A phenylalanine in a surface loop of the target, a bacterial nucleotidyltransferase domain-containing protein, is the landmark of this site: three CDR3 side chains of the starting nanobody gather around its ring.

Target sequence: MDQREAIIIAQQYVDLVNQIYPVKQAFLFGSFAKGNSHLDSDIDIALVLDRSEDIMEKQIAMMKLRRNIDLRIEPHPFIVQDFQSSNPVAHEIMKYGIEIGKVAA

Starting nanobody: QVQLVESGGGLVQPGGSLRLSCAASGFTFRDYTMNWYRQVPGQGLEWVTSINTEGDTYYADSVKGRFTVSRDNPKSTVSLQMNSLKPEDTGVYYCMAFGLRHTASRHWGQGTQVTVSS

Predicted structure:
Amino acid sequence: MDQREAIIIAQQYVDLVNQIYPVKQAFLFGSFAKGNSHLDSDIDIALVLDRSEDIMEKQIAMMKLRRNIDLRIEPHPFIVQDFQSSNPVAHEIMKYGIEIGKVAA
Amino acid sequence: QVQLVESGGGLVQPGGSLRLSCAASGFTFRDYTMNWYRQVPGQGLEWVTSINTEGDTYYADSVKGRFTVSRDNPKSTVSLQMNSLKPEDTGVYYCMAFGLRHTASRHWGQGTQVTVSS
Repeated sequence: MDQREAIIIAQQYVDLVNQIYPVKQAFLFGSFAKGNSHLDSDIDIALVLDRSEDIMEKQIAMMKLRRNIDLRIEPHPFIVQDFQSSNPVAHEIMKYGIEIGKVAA
Repeated sequence: QVQLVESGGGLVQPGGSLRLSCAASGFTFRDYTMNWYRQVPGQGLEWVTSINTEGDTYYADSVKGRFTVSRDNPKSTVSLQMNSLKPEDTGVYYCMAFGLRHTASRHWGQGTQVTVSS
């Protein structure tokens, strides 16, 4: 699977998640974004959400949702307040990731 | 078998101090950015602080000047010194390891409770 296919899969997944939980931003990151993926690589998707008291429960639900799209998907939810350049994890994703568009609400 | 185990939580009065520790195993610790998050019951997770692989530290505005994060790579531990604690610091504190060397990986600990109450 190449990067273009990973982007298509990521887009399908982000669109599905956005129907349930409003997604502010999303990024494909990790090996597919860097172009060094292999057969066993995960499709790492960062999903930036509004603040939520149940973010860990949403992460579990997001893992179940991948079954409708592709089992290689690894969702990584973030809260919008924490997804800032001052947070080094968020900074890395914003710098090297590929932003995934969203379907209009 | 990745494992992160937090410890050092407890009950303290406002203005008090606590030191949290997170012991890591099952991965190459020095290659990971280490993070502390907290969760107030009924609210979402809040990023508190990070320490990257070079030892640079990053803090949320709400804790700057009061909290200090450090790491000990030979012991595979990250620590959080919390001073001048306030009731709004109450929550479950989670250690999180984030690595991007080859593939992205994110590992969470089980959490340790911190309660700041008079």

Structures and outcomes alike come from computer prediction, not from laboratory measurement. Numbering is sequential along each chain rather than by an antibody scheme, and every mutation is in the binder.

At the start, binder Phe98, Leu100 and Ala104 surround that ring, target Phe29. Nearby, binder Ser50 and Tyr58 rest on target Pro88, while framework residues Leu45 and Trp47 meet target Ile55 and Asp82, respectively. Each trial is compared with the working design, the best one so far.

Trial 1 makes p.Tyr58Ile in CDR2, and predicted affinity decreases. The tyrosine lies against target Pro88, whereas the isoleucine variant cannot be placed reliably. Aromatic faces pair well with proline rings, which a branched side chain may fail to imitate. Tyr58 stays.

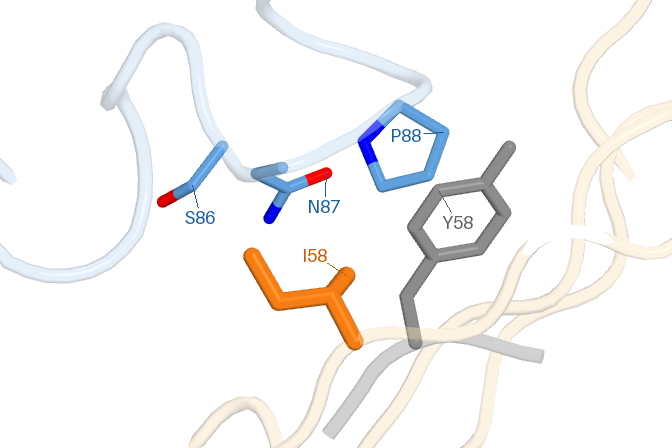
The p.Tyr58Ile mutation near target Ser86, Asn87 and Pro88, with the old side chain gray, the new one orange and target residues blue. Dashes in these pictures mark polar contacts in a single prediction; some don't hold up in repeat predictions, and the text doesn't count them.

Trial 2 combines p.Thr103Arg, p.Ser105Pro and p.Arg106Ile in CDR3, and is expected to enhance affinity. Positions 103 and 105 previously had no stable partner. Now Arg103 touches target His38 and forms a salt bridge with Asp40, while Pro105 fits against target Phe29, Gly30 and Asp44. Ile106 gives up arginine's hydrogen bond to the target Pro77 backbone, but keeps His76 and adds Phe29. Charge pairing and nonpolar packing may both contribute, and all three mutations enter the working design.

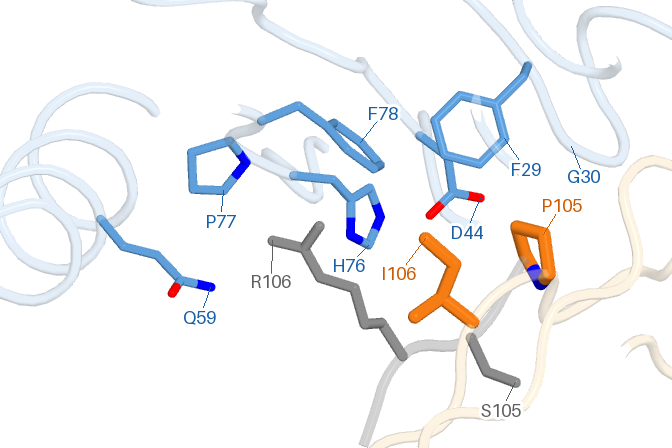
The p.Arg106Ile and p.Ser105Pro mutations near target Phe29, Gly30, Asp44 and His76.

With p.Ser50Asn in trial 3, predicted affinity decreases sharply. Binder Ser50 sits against target Pro88, and the variant has no dependable pose. Space here may be too tight for an amide, so serine remains.

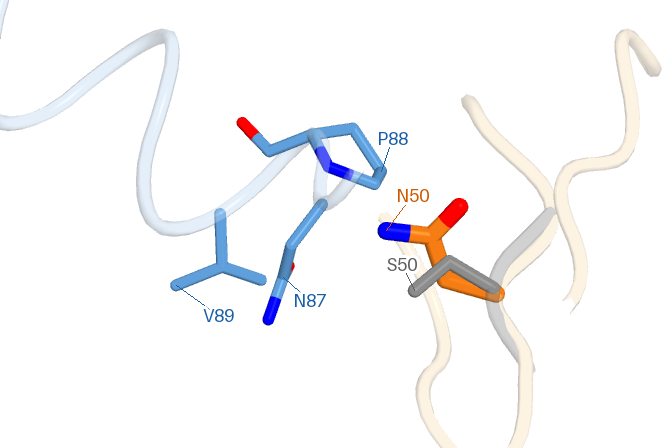
The p.Ser50Asn variant laid onto the earlier pose, beside target Asn87, Pro88 and Val89.

Trial 4 introduces p.Thr33Ile in CDR1, and predicted affinity increases. Threonine only grazes target Glu92; isoleucine reaches Pro88, plausibly giving that nonpolar ring better cover. The mutation is kept, although binder Trp47 loses contact with target Ser86.

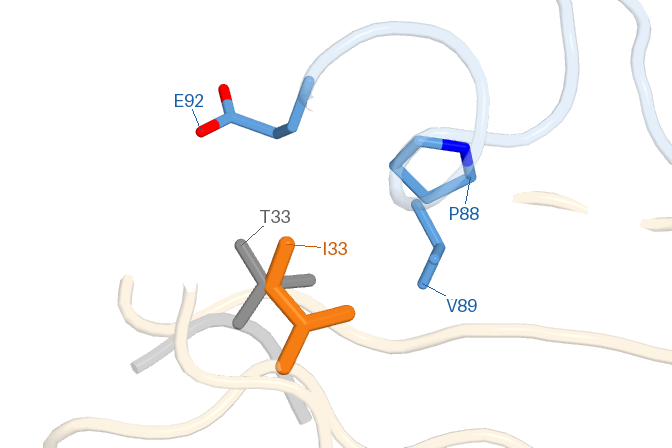
The p.Thr33Ile mutation beside target Pro88, Val89 and Glu92.

In trial 5, p.Ile33Val is expected to reduce affinity greatly. Where isoleucine covers target Pro88, the valine variant yields no trustworthy pose. Valine is one carbon shorter, which suggests that reach matters as well as hydrophobicity. Ile33 stays.

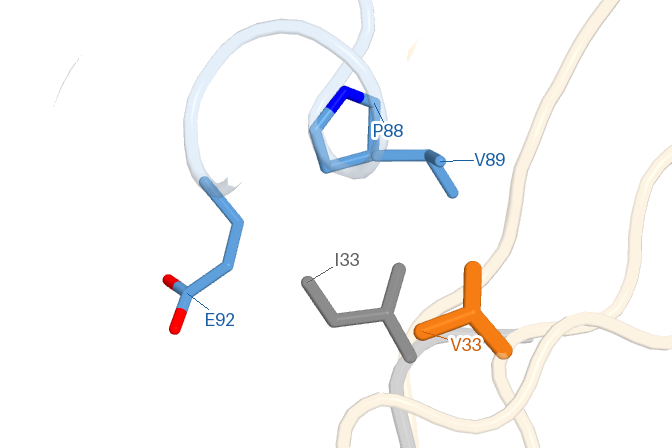
The p.Ile33Val mutation beside target Pro88, Val89 and Glu92.

Trial 6 pairs p.Leu100Phe with p.Pro105Asn, and predicted affinity falls steeply. Beforehand, Leu100 touches target Phe29, Lys34 and Tyr96, and Pro105 touches target Phe29 and Asp44. Afterwards the binder's placement is uncertain. This trial cannot separate the two mutations, and neither is carried forward.

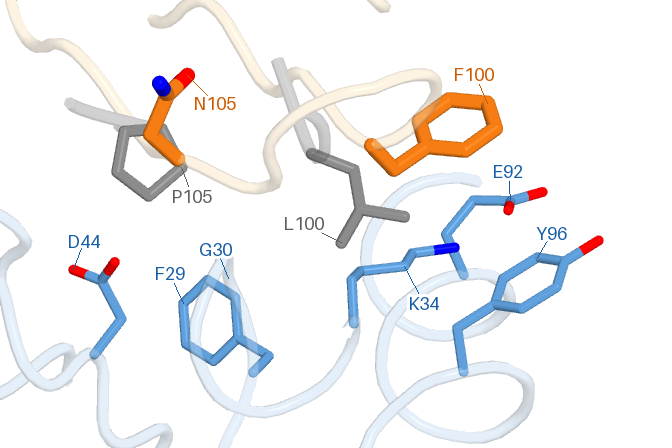
The p.Leu100Phe and p.Pro105Asn mutations near target Phe29, Lys34, Asp44 and Tyr96.

For p.Arg101Gly with p.Ala104His, trial 7, predicted affinity increases. Arg101 holds a positive charge close to target Lys34, and glycine removes that likely repulsion, only brushing Lys34 and Asn36. Ala104 has no consistent partner by this stage, whereas histidine hydrogen-bonds to target Asp42. Either change could explain the gain, which comes despite a lost salt bridge from binder Glu46 to target Arg51. Both are adopted.

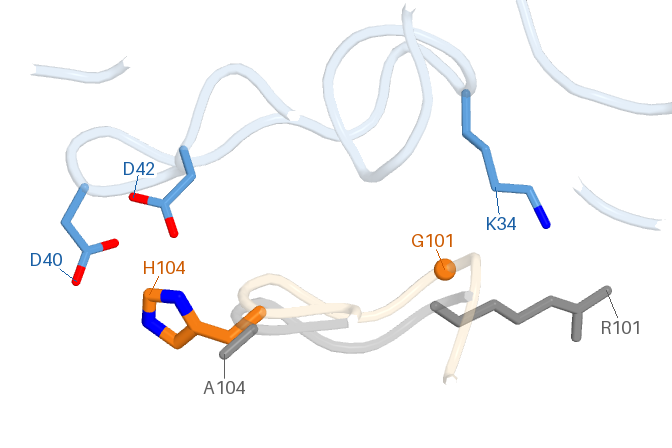
The p.Arg101Gly and p.Ala104His mutations near target Lys34, Asp40 and Asp42.

Trial 8 brings together p.Ile33Val, p.Phe98Tyr and p.Pro105His, with a large decrease in predicted affinity. No reliable pose emerges. The original residues cover much of the site: Ile33 meets target Pro88, Phe98 meets Phe29, Val89, Glu92 and Ile93, and Pro105 meets Phe29, Gly30 and Asp44. Valine at 33 is already damaging alone, so the other two cannot be judged. All are dropped.

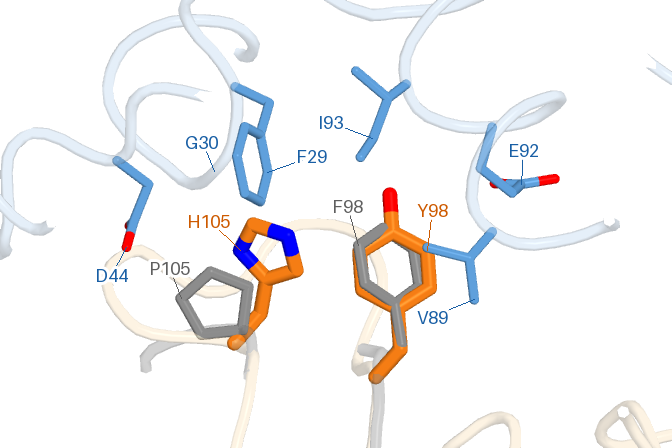
The p.Phe98Tyr and p.Pro105His mutations laid onto the earlier pose, near target Phe29, Asp44, Val89 and Ile93.

Together, p.His104Ile and p.Ile106Gln in trial 9 are expected to reduce affinity substantially. Isoleucine at 104 cannot make the hydrogen bond to target Asp42. Gln106 gains one to target His76 but no longer packs against Phe29. Binder Phe98 and Arg103 also lose contacts. Putting a nonpolar group by an acid and a polar group by a ring seems a poor exchange, and the pair is discarded.

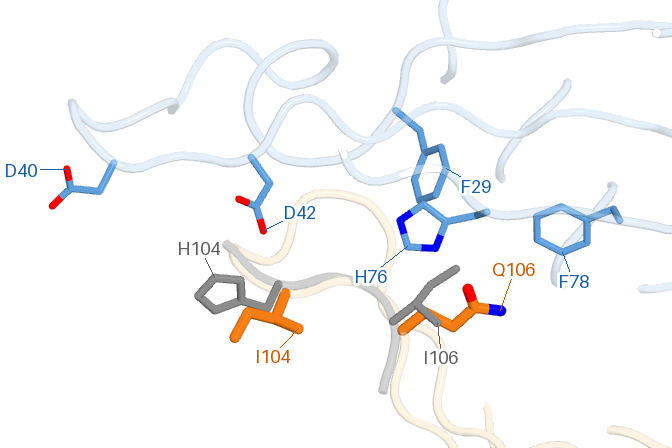
The p.Ile106Gln and p.His104Ile mutations near target Phe29, Asp42 and His76.

Trial 10 tests p.Tyr58Arg with p.Met96Phe; predicted affinity decreases markedly. Tyr58 and Met96 ordinarily touch target Pro88 and Val89, respectively, but this variant finds no convincing position. Losing the tyrosine ring would fit trial 1, though crowding at 96 is also possible. Neither change is kept.

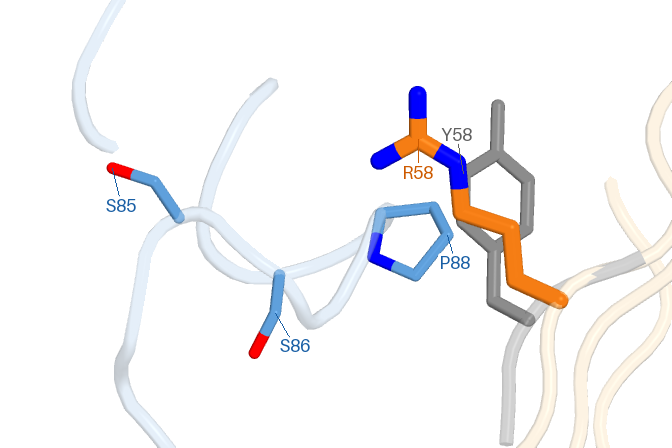
The p.Tyr58Arg mutation near target Ser85, Ser86 and Pro88.

A large drop in predicted affinity follows p.Ile33Pro and p.Gly101Arg in trial 11. The pose is again uncertain. Proline removes the isoleucine that covers target Pro88, and arginine probably restores the repulsion with target Lys34, which glycine scarcely touches. The working design is unchanged.

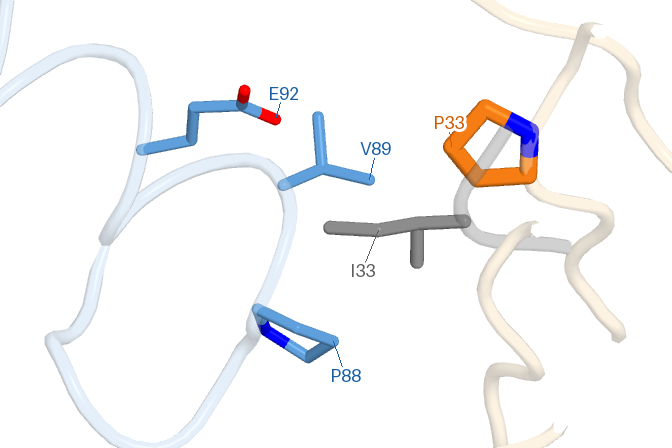
The p.Ile33Pro mutation beside target Pro88, Val89 and Glu92.

Trial 12 joins p.Asp56Ser to p.Leu100Phe, and predicted affinity increases. Position 56 in CDR2 has no lasting contact either way. Phe100 retains leucine's contacts with target Phe29, Glu92 and Tyr96, adds Ile93 and Gly97, and makes a backbone hydrogen bond with Gly30. The broader ring is the likelier cause, though it is not tested alone; it also makes p.Pro105Asn the stronger suspect in trial 6. Both mutations are carried forward.

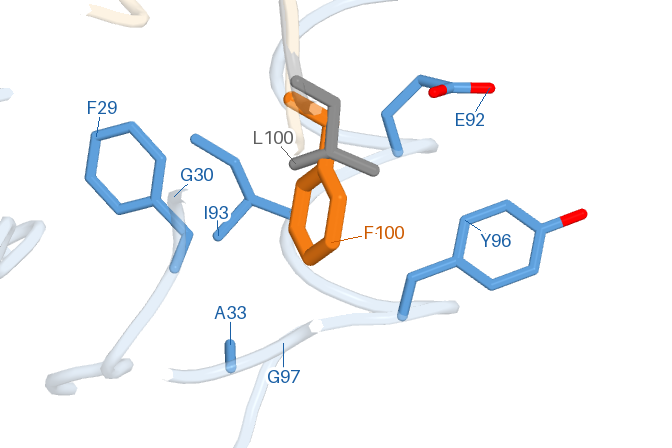
The p.Leu100Phe mutation among target Phe29, Gly30, Glu92, Ile93, Tyr96 and Gly97.

Trial 13, p.Phe100Ile, is expected to reduce affinity. Isoleucine preserves the backbone bond to target Gly30 and picks up Lys34, but loses Tyr96 and Gly97. An aromatic ring apparently spans this patch better than an aliphatic side chain, so Phe100 stays.

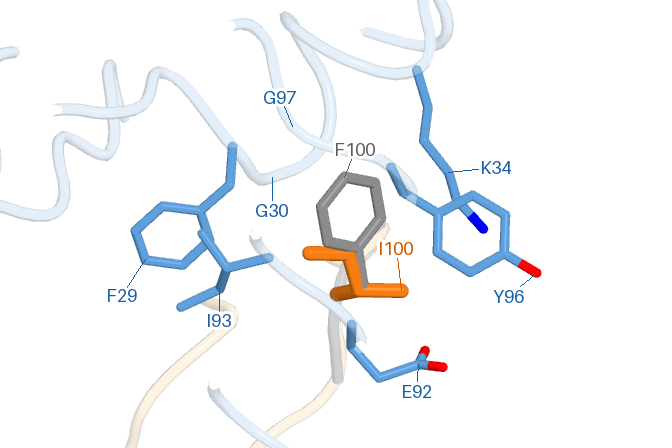
The p.Phe100Ile mutation near target Phe29, Lys34, Ile93, Tyr96 and Gly97.

With p.Ser50Ile and p.Tyr58Gln in trial 14, predicted affinity decreases greatly. Both CDR2 contacts with target Pro88 are altered, and no credible pose remains. Extra bulk at 50 and a missing ring at 58 each echo earlier losses. Both are rejected.

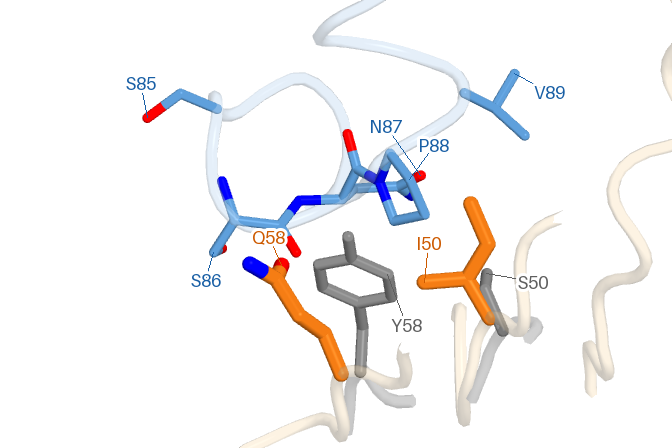
The p.Ser50Ile and p.Tyr58Gln variant laid onto the earlier pose, around target Asn87, Pro88 and Val89.

Trial 15 combines p.Ser50Thr and p.Gly101Leu, which are expected to reduce affinity considerably. Thr50 still touches target Pro88, and Leu101 makes fuller contact with target Lys34 than glycine does. However, binder Ile33 loses Pro88, and binder His102 loses its backbone hydrogen bond to target Ser31. Larger side chains may displace their neighbors, and neither is retained.

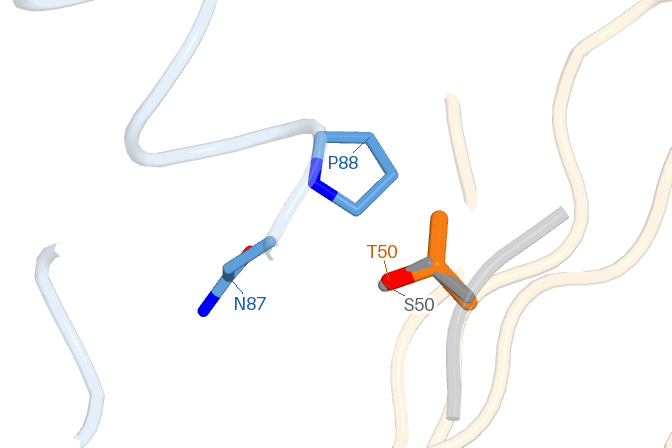
The p.Ser50Thr mutation beside target Asn87 and Pro88.

In trial 16, p.Ile106Leu leaves predicted affinity essentially unchanged. Leucine keeps target His76 and trades Phe29 for Phe78, while binder Met96 picks up target Val89. One aromatic neighbor seems about as useful as the other. The working design keeps Ile106.

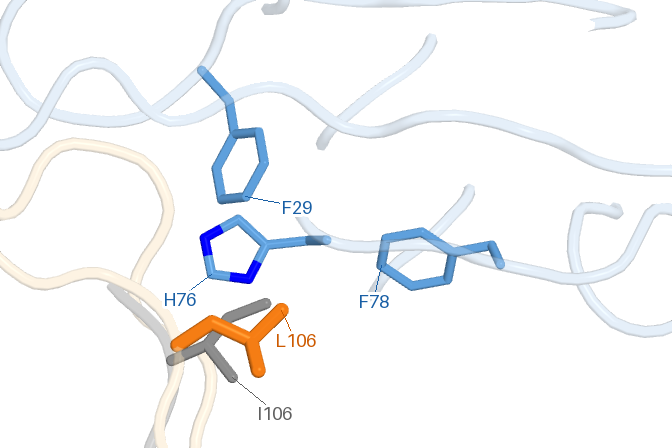
The p.Ile106Leu mutation among target Phe29, His76 and Phe78.

Trial 17 makes p.Gly101Thr and p.Arg103Gly, and predicted affinity decreases. Thr101, like glycine, hardly touches the target. Removing Arg103 costs the salt bridge to target Asp40 and the hydrogen bond and packing with His38. Backbone bonds from binder Phe100 and His102 to target Gly30 and Ser31 also disappear, suggesting a loosened loop. The pair is set aside.

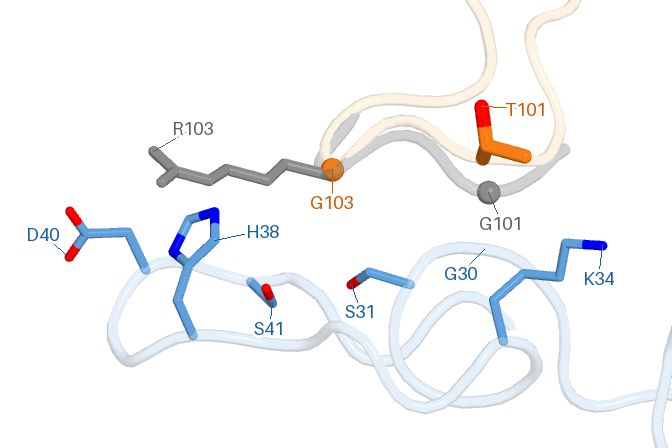
The p.Arg103Gly and p.Gly101Thr mutations near target Ser31, Lys34, His38 and Asp40.

Trial 18 introduces p.Gly99Asn in CDR3, and predicted affinity increases. Neither residue holds a contact with the target, so direct contacts do not explain the gain; asparagine may help shape the loop. Elsewhere, binder Gly101 gains a backbone bond to target Ser31, binder Glu46 regains target Arg51, and binder Arg103 exchanges its hydrogen bond to target His38 for packing against Ser41. The mutation is kept.

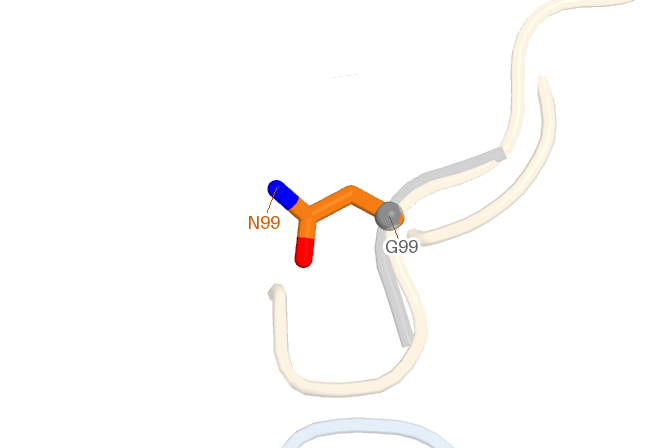
The p.Gly99Asn mutation, with no target residue close enough to be drawn.

This last working design is the best overall, with a confidently modelled interface and a large increase in predicted affinity over the start. It carries p.Thr33Ile, p.Asp56Ser, p.Gly99Asn, p.Leu100Phe, p.Arg101Gly, p.Thr103Arg, p.Ala104His, p.Ser105Pro and p.Arg106Ile.

Final nanobody: QVQLVESGGGLVQPGGSLRLSCAASGFTFRDYIMNWYRQVPGQGLEWVTSINTEGSTYYADSVKGRFTVSRDNPKSTVSLQMNSLKPEDTGVYYCMAFNFGHRHPIHWGQGTQVTVSS

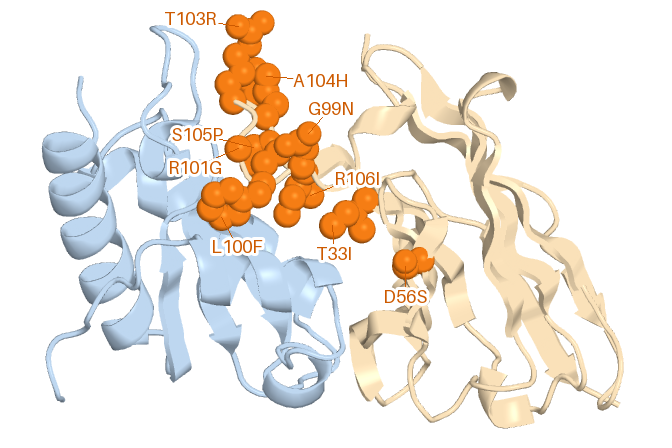
The whole final complex, with the target pale blue, the binder pale orange and side chains that differ from the start as orange spheres.

The predictions favor a binder that covers two nonpolar landmarks. Around target Phe29, they favor phenylalanines at binder 98 and 100, proline at 105, and isoleucine or leucine at 106. Around target Pro88, they favor the reach of Ile33, the small size of Ser50 and the ring of Tyr58. Along the polar edge, binder Arg103 and His104 complement target Asp40 and Asp42, while Gly101 permits backbone bonding to target Ser31 and Asn99 seems to help indirectly. The framework contacts with target Arg51, Ile55 and Asp82 persist in the final model, but were not probed by mutation.

The changes to avoid, on these predictions, are shortening binder 33, enlarging 50, or removing the ring at 58 or 100. With less certainty, because they were tested only in combination, the same goes for positive charge or bulk at 101, polar replacements at 105 and 106, and loss of the partners for target Asp40 and Asp42.